The starting design is a 66-residue helical minibinder against a UspA domain-containing protein from Actinomycetes. It lays its second helix along a target helix, while its third helix reaches the neighboring loops. All structures and outcomes here are model predictions, so experiments might show different effects on binding.

Target: MEQRPRIVVGVSGSLGSLAAVHRAVAEARRLGGEVLALHAWEPPSGEFGHRRSPCPPLMSAVRELAVTTLAEAMAEAFGGADPGVPLTARTVRGRTAPTLLAAADRPGDLLVLGPSGSWLHRGMRGSVPRACLRRATCPVLVVPRPELAHTLDELSGRLFAARALDAELRGLVAVSGDA

Starting design: MEEFMEELLEEADALLENATEEQRQRARLMKILYNRALEFPEWMPEIAEQMEILLEQMIEAAEEQQ

Modelled complex:
Amino acid sequence: MEQRPRIVVGVSGSLGSLAAVHRAVAEARRLGGEVLALHAWEPPSGEFGHRRSPCPPLMSAVRELAVTTLAEAMAEAFGGADPGVPLTARTVRGRTAPTLLAAADRPGDLLVLGPSGSWLHRGMRGSVPRACLRRATCPVLVVPRPELAHTLDELSGRLFAARALDAELRGLVAVSGDA
Amino acid sequence: MEEFMEELLEEADALLENATEEQRQRARLMKILYNRALEFPEWMPEIAEQMEILLEQMIEAAEEQQ
């Protein structure tokens, strides 16, 4: 009996994260595999700060937010609908890149990352995608920022349904109105 | 102390006009921490310190977006 291909995806609740989740499901469906959606969390001052000055109510709060964030992300991604593939969603205490790398450690794994522009991780030079690309032992797929999808969600579902052209519209960001 | 923490929450709310999702999550955590401090007053000083750290991170992020 063969193990199914496993698609590991990081979840943060951002629009890029939702796109990564959807892409992970698409890859799992194509490959006959399964999805493992992970949300890593840690105390605000890091694990070192926590060990020096333990604060149980702080840890319970951080854990509560992590669980809520993951639950909301799954609800937003699927709206209560069946994703159509086996999917496990889990919170894990730890730093994001090490957590994802530890989970995606089989030859048949695929690691899917959302766009985490440098500003999303500016306090952590060597962003999650960079760390994962340097250390992963399986293929890594980085999903681009869904700028157009965000704009079209605000307009209309019909405009978005006509977006077969969307994948070819490389100049769409010019309509944002910024200089 | 409660008044101080409420001021921290007000400052965090002021930063949310153009906040990223990460910054919105920091503000949510600050609100949860405030409620925890009310529930566990013996931990209020430590919780307030962590709320200050979160606000500093939000301020730093907002400055980098400009």
């Amino acid at each position: 009996m063969e193990q199914r291909p496993r698609i590991v995806v990081g979840v943060s609740g951002s629009l890029g994260s939702l796109a990564a989740v959807h892409r992970a499901v698409a890859e799992a469906r194509r490959l006959g595999g399964e999805v493992l959606a992970l949300h890593a969390w840690e105390p605000p001052s890091g694990e070192f700060g926590h060990r020096r000055s333990p604060c149980p109510p702080l840890m319970s709060a951080v854990r509560e937010l992590a669980v809520t964030t993951l639950a909301e992300a799954m609800a937003e991604a699927f709206g209560g609908a069946d994703p159509g593939v086996p999917l496990t969603a889990r919170t894990v205490r730890g730093r994001t890149a090490p957590t994802l790398l530890a989970a995606a450690d089989r030859p048949g794994d695929l690691l899917v990352l959302g766009p985490s522009g440098s500003w999303l991780h500016r306090g952590m030079r060597g962003s999650v995608p960079r760390a994962c690309l340097r250390r992963a032992t399986c293929p890594v797929l980085v999903v681009p920022r869904p700028e157009l999808a965000h704009t079209l969600d605000e307009l209309s579902g019909r405009l978005f349904a006509a977006r077969a052209l969307d994948a070819e519209l490389r100049g769409l960001v010019a309509v944002s109105g910024d200089a | 102390m409660e008044e101080f923490m409420e001021e921290l929450l007000e400052e965090a709310d002021a930063l949310l006009e153009n906040a990223t999702e990460e910054q919105r999550q920091r503000a949510r955590l600050m609100k949860i921490l405030y409620n925890r401090a009310l529930e566990f007053p013996e931990w209020m000083p430590e919780i307030a310190e962590q709320m200050e750290i979160l606000l500093e991170q939000m301020i730093e992020a907002a400055e980098e977006q400009q």

The binder's Leu29, Ile32 and Leu33 cover a nonpolar strip formed by the target's Leu58, Ala61, Val62 and Leu65. On either side, binder Arg28 and Arg36 form salt bridges with target Glu72 and Glu64. Binder Trp43 lies against the target's proline-rich stretch from Pro54 to Pro57. This design is the current lead as the trials begin.

The first trial changes glutamate 21 to glutamine, alanine 62 to serine and glutamate 64 to phenylalanine, and the predicted effect is neutral. Gln21 keeps the contact with target Ser14 and adds Gly13, while binder position 62 stays off the interface. Phe64 gives up a salt bridge to target Arg122 and only grazes Gly123 and Arg125, so that bridge seems dispensable, at least in this combination.

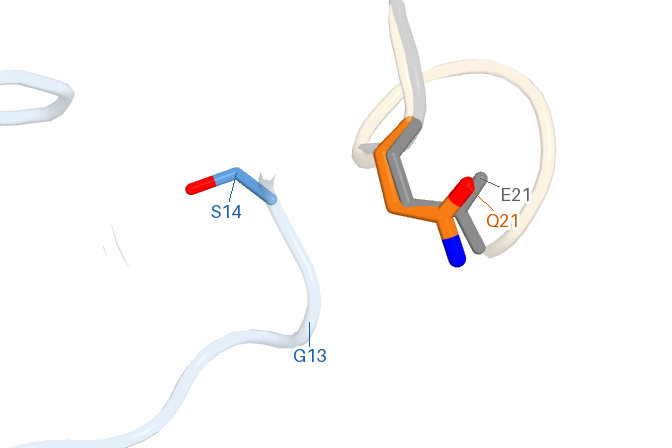
Glutamate 21 to glutamine beside target Gly13 and Ser14, with the old side chain gray, the new one orange and target residues blue. Here and below, any dashes link polar atoms that lie close in one sampled model; some don't hold up in repeat predictions, and the text doesn't count them.

Next comes leucine 29 to aspartate, which the calculation strongly disfavors. The leucine sits against the target's Ala61, Val62 and Leu65. With aspartate, the binder adopts a different pose and this residue meets target Pro44 instead. The likely reason is that a carboxylate is costly to bury on a nonpolar surface with no charged partner.

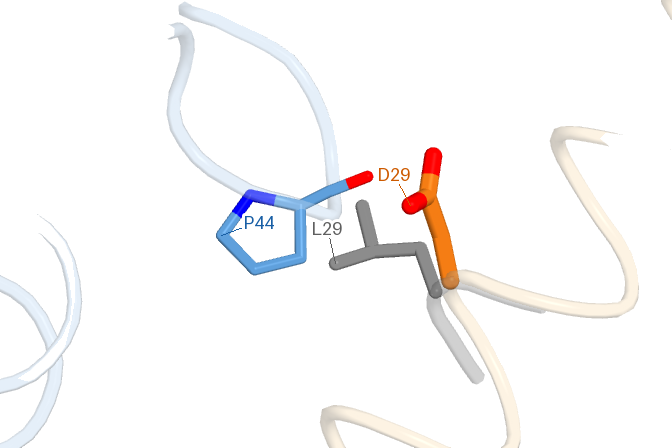
Leucine 29 to aspartate near target Pro44, with the old binder overlaid on the new pose.

Changing glutamine 25 to glutamate, arginine 36 to asparagine and glutamine 50 to leucine together is expected to hurt badly. No reliable pose emerges. In the current lead, Gln25 hydrogen-bonds to target Thr69, Gln50 touches Leu58, and Arg36 engages Ser60, Ala61 and Glu64. Short, neutral asparagine cannot reproduce arginine's salt bridge, which makes it a suspect, but the replacements cannot be judged separately.

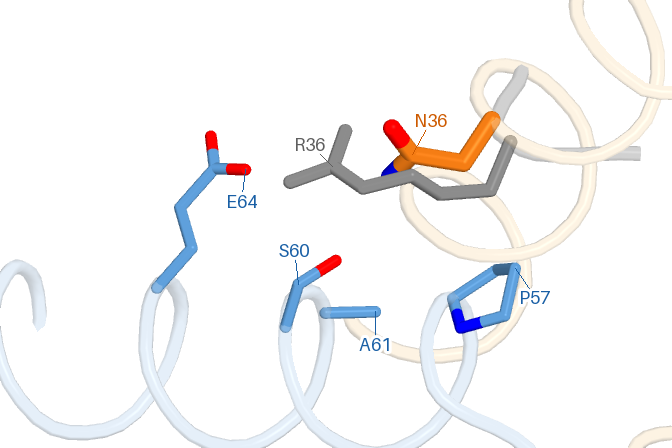
Arginine 36 to asparagine, overlaid on the earlier pose, with target Pro57, Ser60, Ala61 and Glu64.

For leucine 33 to isoleucine, the calculation shows no real preference. Isoleucine still meets target Leu58, though it and binder Ile32 both lose Ala61, and binder Arg36 gains a hydrogen bond to the backbone of target Pro57. This site appears to accept either branched hydrocarbon.

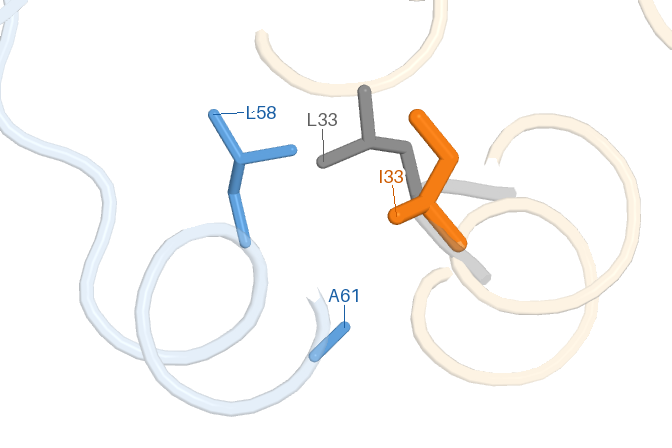
Leucine 33 to isoleucine beside target Leu58 and Ala61.

Glutamate 60 to threonine is expected neither to help nor to hurt. Neither side chain makes a lasting contact with the target from this spot on the third helix. Binder Gln25 picks up target Leu65, without evident benefit.

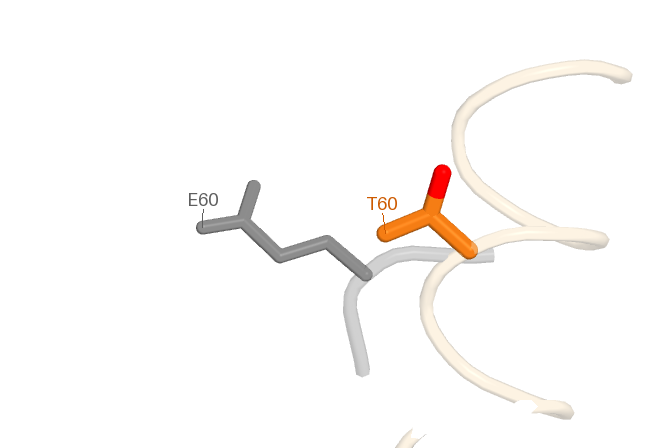
Glutamate 60 to threonine, with no target residue close enough to draw.

With phenylalanine 40 to tyrosine, the predicted effect is negligible. Both rings rest on target Pro57 from the loop between the binder's second and third helices. Aromatic faces pair well with proline, and the extra hydroxyl finds no new partner.

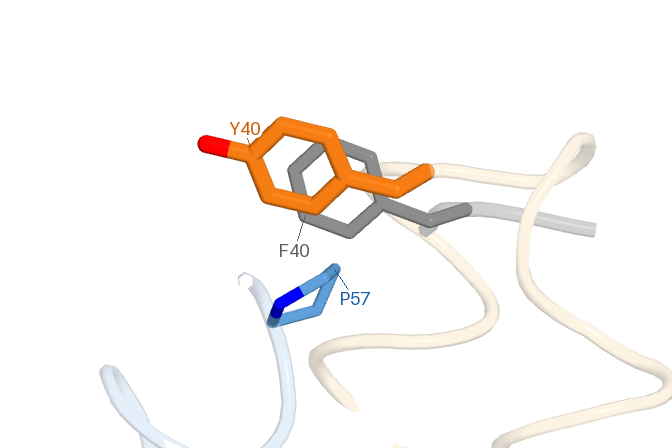
Phenylalanine 40 to tyrosine against target Pro57.

The next trial combines glutamine 25 to leucine, tryptophan 43 to phenylalanine and glutamine 50 to tyrosine, and comes out level in the calculation. Leu25 loses the hydrogen bond to target Thr69 and only brushes the helix. Phe43 keeps target Cys55, Pro56 and Pro57 but loses Pro54. Tyr50 retains Leu58 and reaches Pro44, which binder Leu54 releases. Gains and losses may be cancelling.

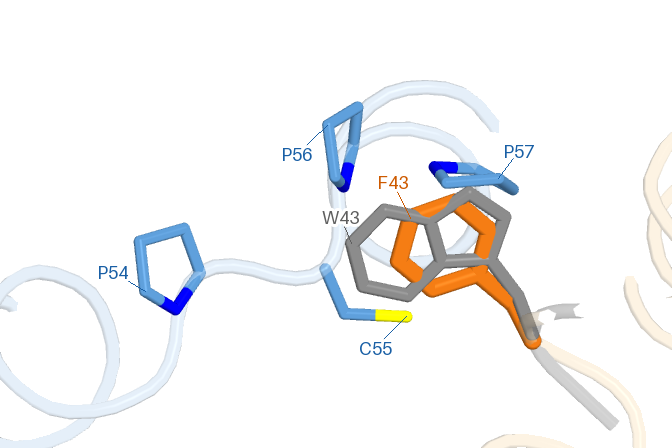
Tryptophan 43 to phenylalanine beside target Pro54, Cys55, Pro56 and Pro57.

Tryptophan 43 to valine is disfavored by the calculation. Valine touches target Cys55 and Pro57 but misses Pro54 and Pro56, and new hydrogen bonds from binder Arg36 and Gln50 to the target backbone do not compensate. Since phenylalanine also lacks the Pro54 contact, the cost more likely comes from losing a broad ring that covers Pro56.

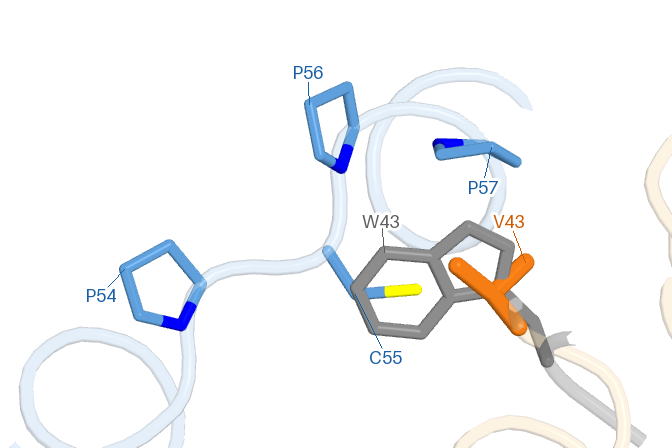
Tryptophan 43 to valine beside the target stretch from Pro54 to Pro57.

Methionine 5 to isoleucine has essentially no predicted effect. Both residues sit in the first helix, without steady target contact. Small shifts appear elsewhere, such as binder Glu46 meeting target Cys55 and Leu29 and Leu33 leaving Ala61, but they make no net difference.

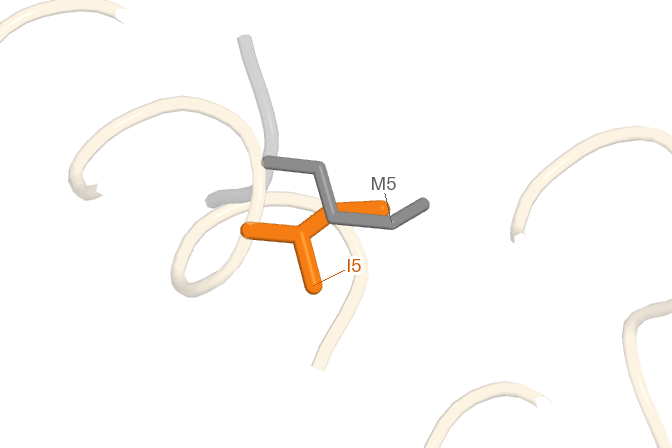
Methionine 5 to isoleucine, with no target residue near enough to show.

For leucine 29 to valine, phenylalanine 40 to methionine and glutamate 64 to aspartate, the predicted effect is strongly negative. The model cannot place this binder with confidence. Valine may be too short to span the target's Ala61, Val62 and Leu65, methionine removes the ring over Pro57, and aspartate shortens the reach toward Arg122. Any of these could contribute.

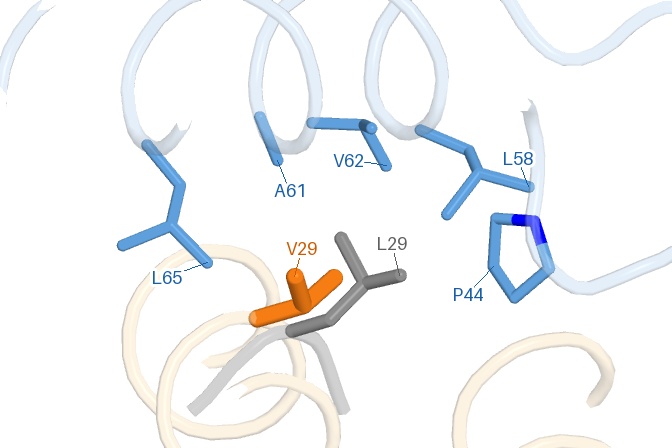
Leucine 29 to valine with target Pro44, Leu58, Ala61, Val62 and Leu65.

Isoleucine 32 to leucine, phenylalanine 40 to histidine and tryptophan 43 to tyrosine are together favored by the calculation. Leu32 keeps target Leu65 but loses Ala61, His40 stays on Pro57, and Tyr43 covers Cys55, Pro56 and Pro57 without Pro54. These contacts do not explain the gain, and no single replacement can take the credit. The variant becomes the current lead, carrying all three forward.

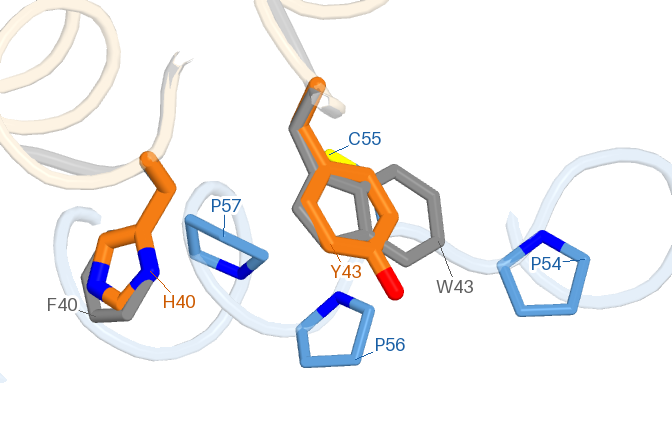
Tryptophan 43 to tyrosine and phenylalanine 40 to histidine beside target Pro54 through Pro57, with the old binder overlaid on the new pose.

On that background, glutamate 21 to arginine, glutamine 25 to serine and leucine 32 to isoleucine leave the prediction about where it was. The pose shifts. Arg21 trades a hydrogen bond to the backbone of target Ser14 for one to Gly13, and forms a salt bridge with Glu76. Ser25 loses the Thr69 hydrogen bond, while Ile32 regains Ala61. The new charge pair brings no net advantage in this combination.

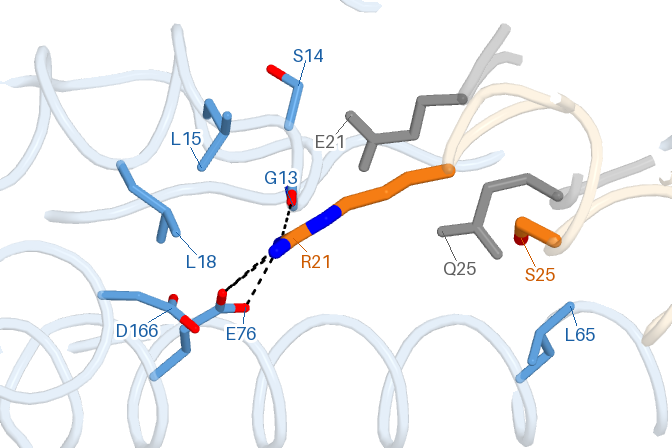
Glutamate 21 to arginine and glutamine 25 to serine, with target residues including Gly13, Ser14, Leu65 and Glu76.

The calculation heavily disfavors leucine 32 to phenylalanine. The ring keeps target Leu65 and adds Glu64, but binder Glu21, Leu29 and Arg36 lose their packing against Ser14, Ala61 and Pro57, respectively. Leucine and isoleucine both fit here, so the larger, rigid ring probably keeps the helices from seating closely.

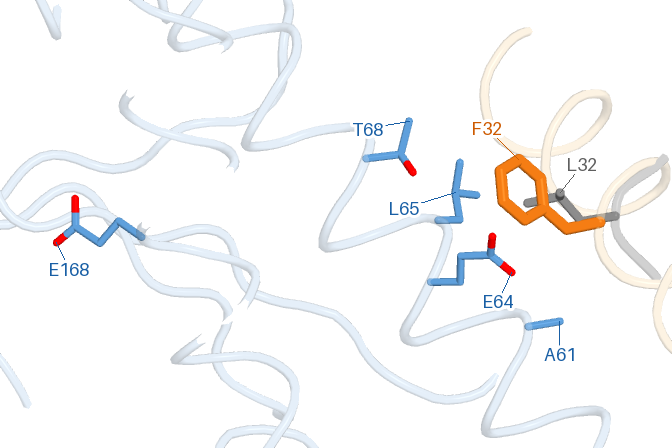
Leucine 32 to phenylalanine near target Ala61, Glu64, Leu65 and Thr68.

Glutamate 21 to tyrosine is expected to help. Glutamate touches target Gly13 and Ser14 and hydrogen-bonds to the Ser14 backbone. Tyrosine gives up that bond but extends across Ser12 as well, while binder Leu33 loses Ala61. A flat ring plausibly covers this loop of small residues better than the flexible glutamate, glutamine or arginine. This variant is now the current lead.

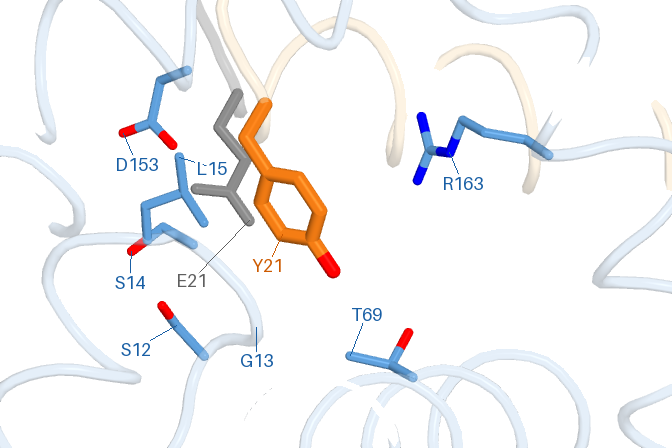
Glutamate 21 to tyrosine with target residues including Ser12, Gly13 and Ser14.

Glutamate 22 to aspartate makes no appreciable difference to the prediction. Glutamate only skims target Ser14, whereas aspartate, in a shifted pose, meets Trp119 and forms a salt bridge with Arg122. Binder Gln25 and Arg26 also reach Trp119, but Gln50 loses its hydrogen bond to the Ser45 backbone and Leu54 leaves Pro44. One edge of the interface seems to gain at the other's expense, and the replacement is not kept.

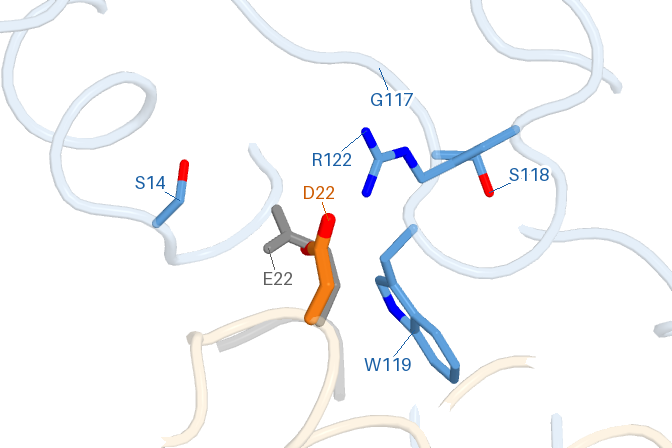
Glutamate 22 to aspartate with target residues including Ser14, Trp119 and Arg122.

The best design overall carries glutamate 21 to tyrosine, isoleucine 32 to leucine, phenylalanine 40 to histidine and tryptophan 43 to tyrosine. It is favored over the start, and its interface is predicted with confidence.

Final design: MEEFMEELLEEADALLENATYEQRQRARLMKLLYNRALEHPEYMPEIAEQMEILLEQMIEAAEEQQ

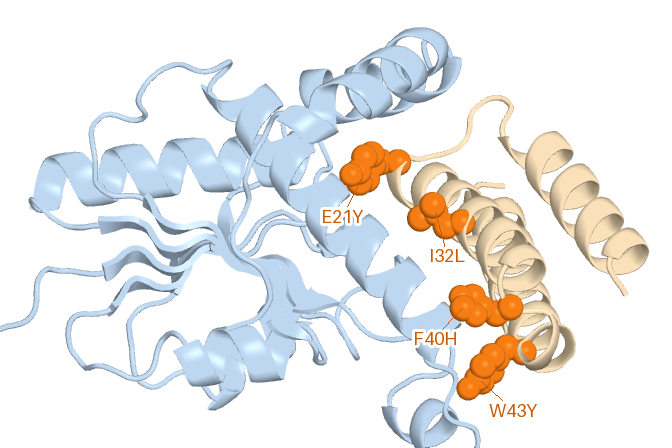
The whole final complex, with the target pale blue, the binder pale orange and the side chains that differ from the start as orange spheres.

Against this target, the predictions favor a core of branched hydrocarbons on the strip from Leu58 to Leu65: leucine at binder position 29, and leucine or isoleucine at 32 and 33. They favor rings at the ends, with tyrosine at 21 over the target's Ser12 to Ser14 loop and aromatic side chains at 40 and 43 on the proline-rich stretch, histidine and tyrosine in the best design. Binder Arg28 and Arg36 complement target Glu72 and Glu64 and look worth keeping, though neither is tested alone. Binder Gln25 and Gln50 hydrogen-bond to target Thr69 and Ser45 but appear more replaceable. The predictions argue against aspartate at 29, a bulky ring at 32 and a small side chain such as valine at 43, and show no net gain from the new salt bridges at the rim or the replacements away from the interface.